The target is a lambda repressor-like protein from unclassified Guernseyvirinae.

Target sequence, possibly a single domain: MAVNKPKISPLAQRIEAQLVVKGITQADLVRSSGVSQGMLNHLRGGRVGLVDCIKIFNLADALDCDARWLATGEHKK

Starting nanobody, numbered sequentially along the chain: QVQLVESGGGLVQAGGSLRLSCAASGSTLSDYLTGWYRQAPGKQRELVAAITTGGRIGYADSVKGRFTLSRDNAKNTVYLQMNSLKPEDTAVYYCNVNSRYGYWGQGTQVTVSS

Computed backbone of the complex, before any changes:
């Protein structure tokens, strides 16, 4: 029986990278962005569906990064 | 097409050092968030160290002060210098390039014996 561990979604990778680069804890992110721990865990699981665009901007503000980059992995041309 | 080739893993005694390399082709590493992740058996893959497009570097608390990420843009290669290794660092280490599609290497095994 093979154990399949889901890969970290690209969005969750960007979130987690900003946490370690900026020295922000997950608890601080939940508090400042208003995005629940449950939502952050869901994004990590790799089964990312629709994400509320307001949540993306709130996360980007809390992470002090560009929202377009956070959402897509790319900056404005 | 992007290819990532990790190397430098192996068996080492606790307290020892290893240097991991991730050579990339088909993509310029400095254009993307790049990082090292690791996955021990039965555990989730976890971030070890990351470097942003702006060159800022961050580390997981469990490795701060022991591991150093660096990037050589001329060689299109990212490195992870791993010092003061502990048995709990035993894992497969993966390089990741966080582009629109995301790319992972095949991984390199690091085993730290006591």
């Amino acid at each position: 029986m093979a154990v399949n561990k889901p890969k970290i979604s690209p969005l969750a990778q960007r979130i987690e990278a900003q946490l370690v680069v900026k020295g922000i804890t997950q608890a601080d992110l939940v508090r400042s962005s208003g995005v629940s721990q449950g939502m952050l865990n869901h994004l990590r699981g790799g089964r990312v569906g629709l994400v509320d665009c307001i949540k993306i901007f709130n996360l980007a503000d809390a992470l002090d990064c560009d929202a377009r980059w956070l959402a897509t992995g790319e900056h404005k041309k | 097409q992007v290819q990532l080739v990790e190397s430098g893993g192996g068996l080492v005694q606790a307290g020892g050092s290893l240097r991991l390399s991730c050579a990339a082709s088909g993509s310029t590493l400095s254009d993307y968030l790049t990082g090292w992740y690791r996955q021990a058996p039965g555990k989730q893959r976890e971030l070890v160290a990351a470097i942003t497009t702006g060159g800022r570097i961050g580390y997981a608390d469990s490795v701060k002060g022991r591991f150093t990420l660096s990037r050589d843009n001329a060689k299109n290669t990212v490195y992870l210098q791993m010092n003061s290794l502990k048995p709990e660092d035993t894992a497969v280490y993966y390089c990741n390039v966080n582009s629109r599609y995301g790319y992972w290497g095949q991984g390199t095994q690091v085993t730290v014996s006591s």

All structures and binding outcomes here are computed, and none has been measured.

Classify the nanobody carrying p.Thr52Ile and p.Gly58Leu as affinity-enhancing, affinity-reducing, or neutral toward the target.

Prediction: Strongly affinity-reducing. In the starting design, our first parent sequence, these CDR2 residues face a target helix: Thr52 rests against Val21, while Gly58 grazes Val20 and Val21. The edited binder has no reliable pose, and this pair alone cannot show which edit is responsible.

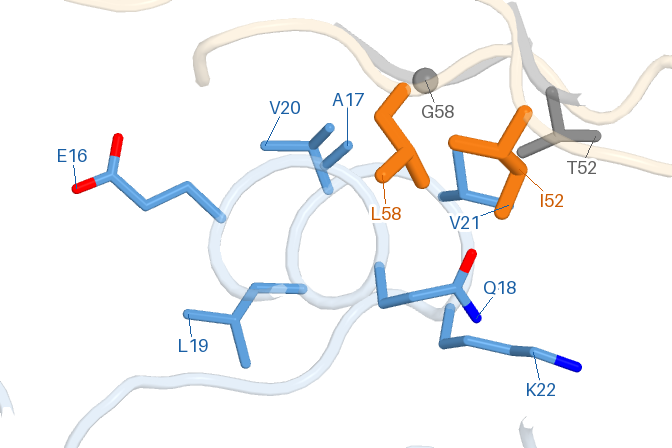
Edits p.Thr52Ile and p.Gly58Leu overlaid on the parent's pose, with old side chains gray, new ones orange and target residues Glu16 to Lys22 blue. Throughout, dashed lines are the polar contacts of just the one model drawn; the text follows the consensus of the predictions, so the two can differ.

Will the target be bound less tightly after p.Gly58Leu alone?

Prediction: Yes, much less tightly. Again the model cannot place the binder with confidence, so this edit suffices for a large loss. Glycine has no side chain, and target Val20 and Val21 probably leave too little room for leucine.

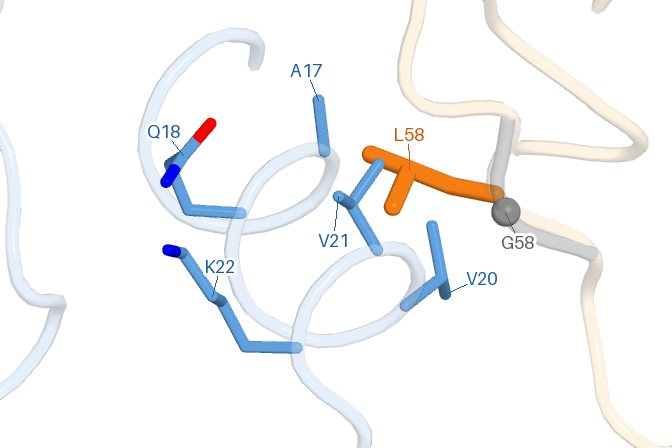
Edit p.Gly58Leu overlaid on the parent's pose, near target Val20 and Val21.

If p.Leu33Ile and p.Asn96Lys went into the binder, would the complex be more or less stable?

Prediction: Far less stable. The parent's Leu33, in CDR1, nestles against target Arg14, Ala17 and Trp69, and Asn96, in CDR3, brushes target Gln13. No dependable pose remains. Isoleucine's earlier branching or lysine's length and charge could each disturb the fit.

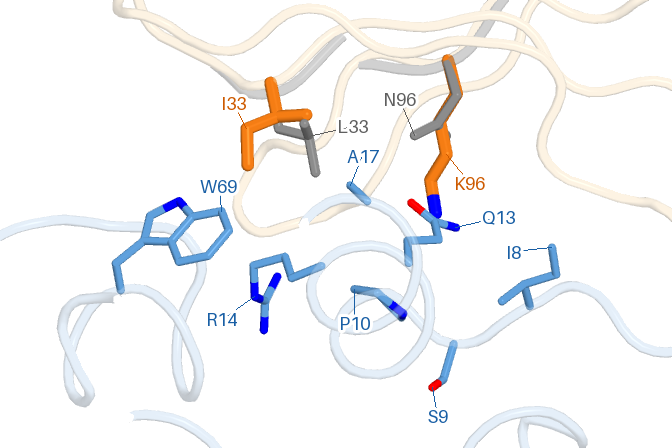
Edits p.Leu33Ile and p.Asn96Lys overlaid on the parent's pose, near target Gln13, Arg14, Ala17 and Trp69.

Does p.Gly58Phe cost us anything in binding to the target?

Prediction: Yes, much binding is lost. Glycine's light touch on target Val20 and Val21 gives way to an uncertain pose. Leucine and phenylalanine both suit valine chemically, so their shared result points to a lack of space.

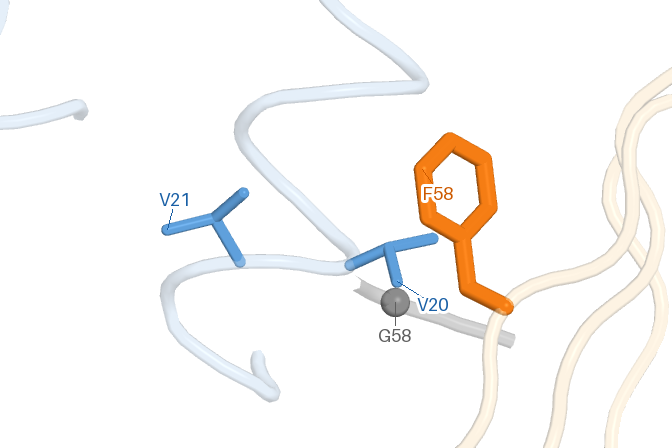
Edit p.Gly58Phe beside target Val20 and Val21.

Do p.Tyr59Leu and p.Asn96Ser make the binder–target association less stable?

Prediction: No, stability is about the same. In CDR2, Leu59 skims target Val20 just as tyrosine does. Ser96 turns a faint contact with target Gln13 into a hydrogen bond, binder Trp104 reaches Gln13, and binder Ser99 gains a backbone hydrogen bond to target Arg14. These additions bring no clear benefit, and the parent sequence stays.

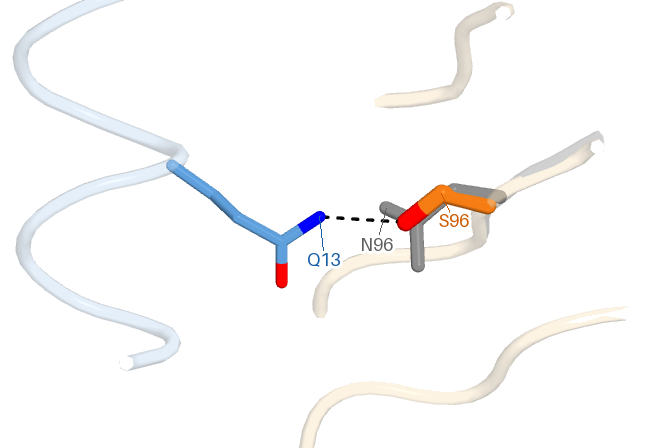
Edit p.Asn96Ser beside target Gln13.

Classify the p.Gly102Asp variant as affinity-enhancing, affinity-reducing, or neutral.

Prediction: Affinity-enhancing. Gly102, in CDR3, makes no lasting target contact. Aspartate lies against target Pro10 and Gln13 and hydrogen-bonds to Gln13, while binder Ser99 adds a backbone hydrogen bond to target Arg14. The short carboxylate side chain seems well placed to accept a bond from the glutamine amide. This design becomes the parent sequence.

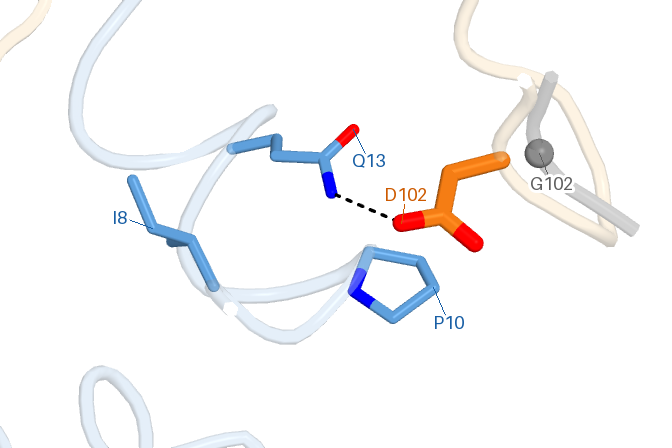
Edit p.Gly102Asp with target Ile8, Pro10 and Gln13.

Will the target be bound less tightly after p.Thr52Tyr and p.Asn98Tyr?

Prediction: Yes, far less tightly. The parent's Asn98, in CDR3, hydrogen-bonds to target Gln13, Arg14 and the Pro10 backbone, and Thr52 leans on target Val21. With both tyrosines, no trustworthy pose emerges. A bulky ring is unlikely to reproduce asparagine's network, though either edit could contribute.

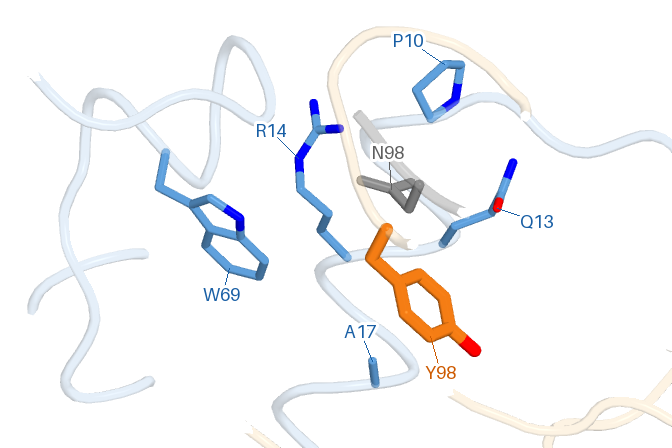
Edit p.Asn98Tyr among target Pro10, Gln13, Arg14, Ala17 and Trp69.

With p.Asn98Gln and p.Asp102Phe, would the complex be more or less stable?

Prediction: Much less stable. Both parent residues hydrogen-bond to target Gln13 and contact Pro10, and the edited binder finds no convincing pose. Glutamine carries its amide one carbon farther out, and phenylalanine's ring cannot make aspartate's bond. Their effects cannot be separated.

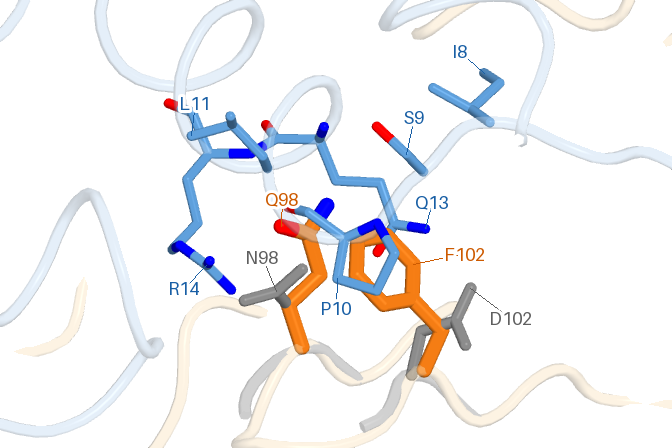
Edits p.Asn98Gln and p.Asp102Phe overlaid on the parent's pose, near target Pro10, Gln13 and Arg14.

Do p.Leu29Phe and p.Arg56Lys cost us anything in binding?

Prediction: No cost; binding holds. CDR1 position 29 makes no steady contact with either side chain. In CDR2, Lys56 keeps arginine's contact with target Val21 and its positive charge near target Lys22. Little changes, and neither edit is kept.

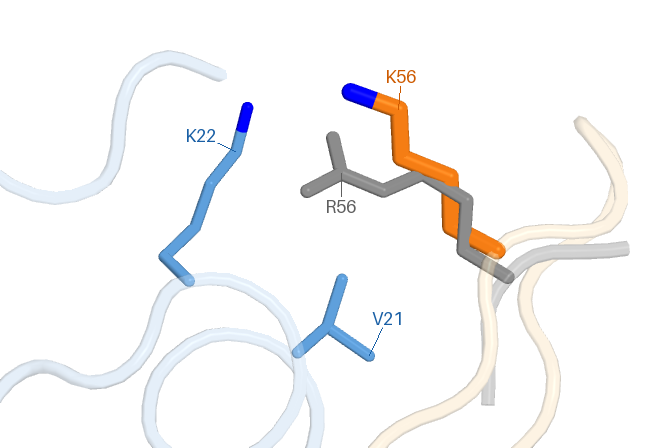
Edit p.Arg56Lys beside target Val21 and Lys22.

Do p.Ile57Phe and p.Tyr59His make the association less stable?

Prediction: No, stability is about the same. Before and after, these CDR2 residues only graze the target, 57 at Val21 and 59 at Val20. Such marginal positions appear tolerant, and the parent sequence is retained.

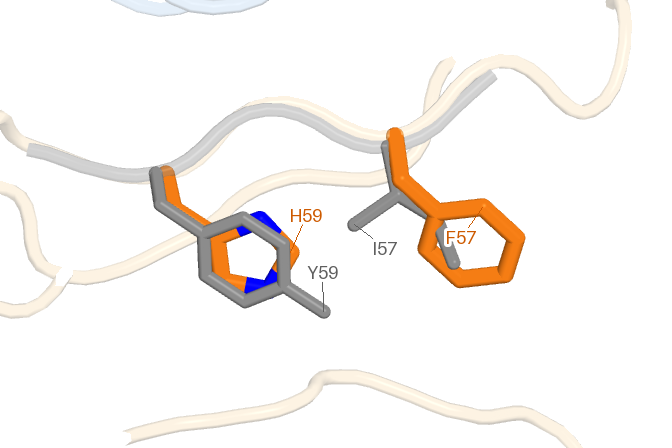
Edits p.Ile57Phe and p.Tyr59His, with no target residue near enough to draw.

Classify the p.Leu33Phe variant as affinity-enhancing, affinity-reducing, or neutral.

Prediction: Strongly affinity-reducing. Leucine sits against target Arg14 and Ala17 here; phenylalanine meets Ala17 and Trp69 but leaves Arg14. In the binder framework, Leu47 gains target Ala17 while Arg45 loses target Ile8. The larger, flat ring may shift how the binder sits, suggesting that shape matters as well as hydrophobicity.

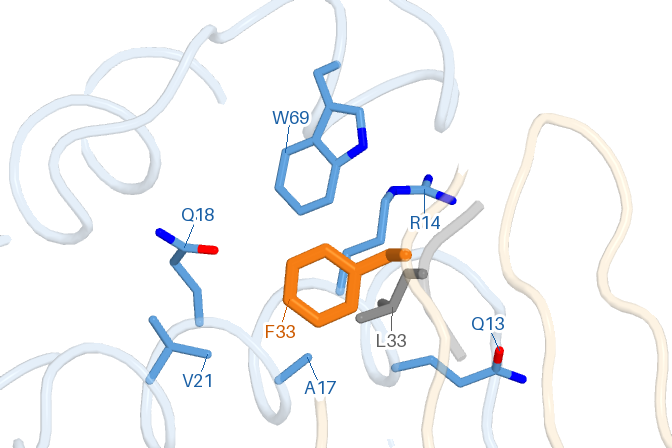
Edit p.Leu33Phe with target Arg14, Ala17 and Trp69.

Will the target be bound less tightly after p.Gly54Arg and p.Asn96Phe?

Prediction: No, more tightly. Phe96 replaces this parent's hydrogen bond to target Gln13 with packing against it. CDR2 position 54 has no steady contact before or after. Binder Tyr37 now touches target Gln13 and hydrogen-bonds to Glu16, and binder Thr53 bonds to target His75. The ring may fill space beside the helix, but neither edit is tested alone. Both enter the parent sequence.

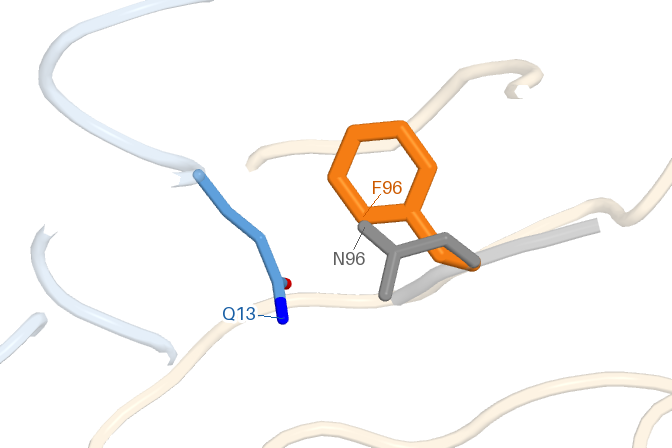
Edit p.Asn96Phe beside target Gln13.

If p.Thr52Ser and p.Phe96Val went into the binder, would the complex be more or less stable?

Prediction: Far less stable. In the parent, Thr52 brushes target Gln18 and Val21, and Phe96 covers target Gln13. The smaller pair yields no reliable pose. Lost bulk is not a full explanation, since earlier designs manage with asparagine or serine at 96.

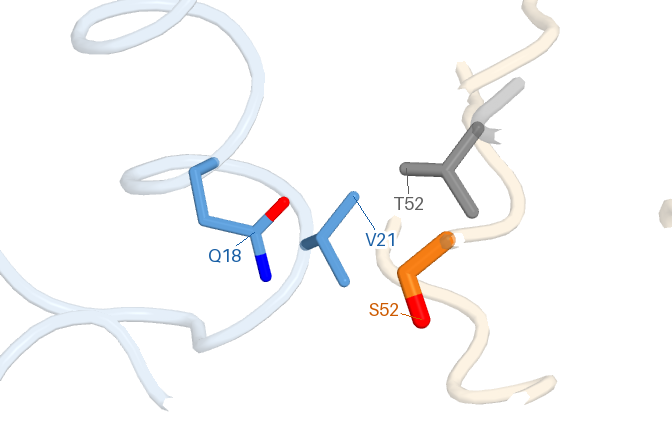
Edit p.Thr52Ser near target Gln18 and Val21.

Does p.Asp102Glu cost us anything in binding?

Prediction: Yes, a great deal of binding is lost. In this parent, Asp102 forms a salt bridge with target Lys5 besides engaging Pro10 and Gln13. Glutamate keeps only Pro10. Binder Arg100 also loses target Glu74, although binder Tyr94 gains target Val3. The charge is unchanged, so the extra carbon probably misplaces the carboxylate.

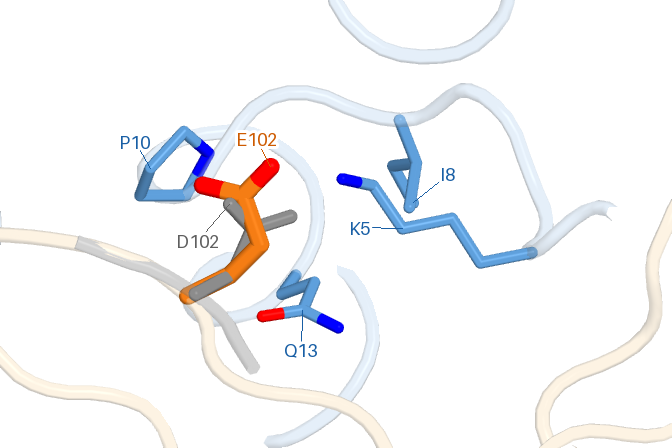
Edit p.Asp102Glu with target Lys5, Ile8, Pro10 and Gln13.

Do p.Thr52Asp and p.Thr53Tyr make the association less stable?

Prediction: No, association becomes more stable. Where threonine only grazes them, Asp52 presses against target Gln18 and Val21, hydrogen-bonding to Gln18. Tyr53 trades a hydrogen bond to target His75 for packing against Cys65, Asp66, Trp69 and His75, plus a bond to the Asp66 backbone. Binder Arg56 gains a salt bridge and a backbone hydrogen bond with target Asp64.

This wider CDR2 footprint apparently outweighs the contacts that binder Arg45, Phe96 and Arg100 lose with target Ile8, Gln13 and Glu74, respectively. The pair shares the credit and joins the parent sequence.

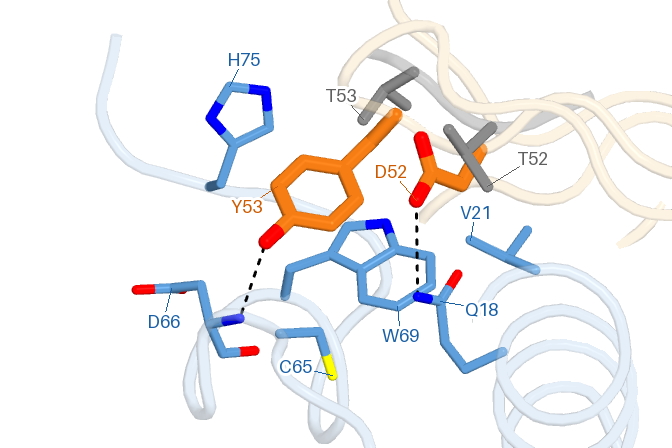
Edits p.Thr52Asp and p.Thr53Tyr with target Gln18, Val21, Cys65, Asp66, Trp69 and His75.

Classify the variant with p.Leu33Asp and p.Asp102Glu as affinity-enhancing, affinity-reducing, or neutral.

Prediction: Strongly affinity-reducing. Asp33 keeps target Trp69 but loses Arg14 and Ala17, and Glu102 again loses target Gln13. Binder Arg45, Asp52 and Tyr53 also shed contacts, despite gains at Arg54, Phe96 and Asn98. A carboxylate seems ill-suited to leucine's site, but p.Asp102Glu is already costly alone, so the share due to Asp33 is unknown.

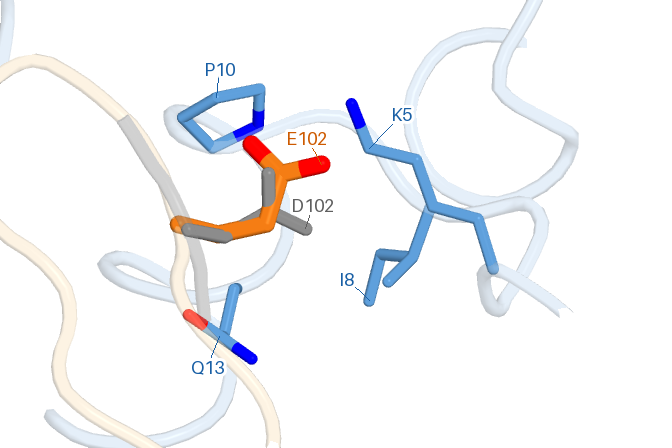
Edit p.Asp102Glu near target Lys5, Ile8, Pro10 and Gln13.

The best design carries p.Thr52Asp, p.Thr53Tyr, p.Gly54Arg, p.Asn96Phe and p.Gly102Asp. It is predicted to bind far better than the start, with a confidently modelled interface.

Final sequence: QVQLVESGGGLVQAGGSLRLSCAASGSTLSDYLTGWYRQAPGKQRELVAAIDYRGRIGYADSVKGRFTLSRDNAKNTVYLQMNSLKPEDTAVYYCFVNSRYDYWGQGTQVTVSS

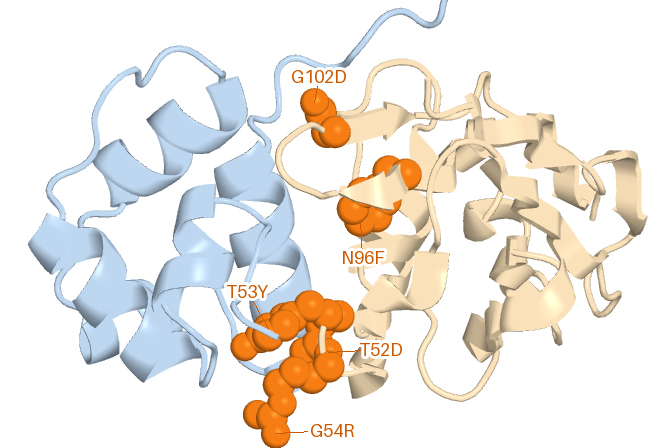
The final complex, with the target pale blue, the binder pale orange and side chains that differ from the start as orange spheres.

The predictions favor a binder that fits closely along the target helix from Pro10 to Val21. At Pro10, Gln13 and Arg14, they favor short hydrogen-bonding side chains, binder Asn98 and Asp102. Around target Ala17, they favor compact nonpolar ones, binder Leu33, Leu47 and Ala50, with framework Tyr37 and Arg45 bonding to target Glu16 and Arg44.

Favored as pairs are Phe96 with Arg54, and Asp52 with Tyr53. The latter offers an acceptor to target Gln18 and an aromatic ring to the patch around Trp69 and His75, while binder Arg56 meets target Asp64. Binder positions 29, 57 and 59 tolerate the changes tried. The predictions disfavor bulk at 58, phenylalanine at 33 and the longer glutamate at 102; replacing Asn98 also looks risky, though it is only tested alongside other edits.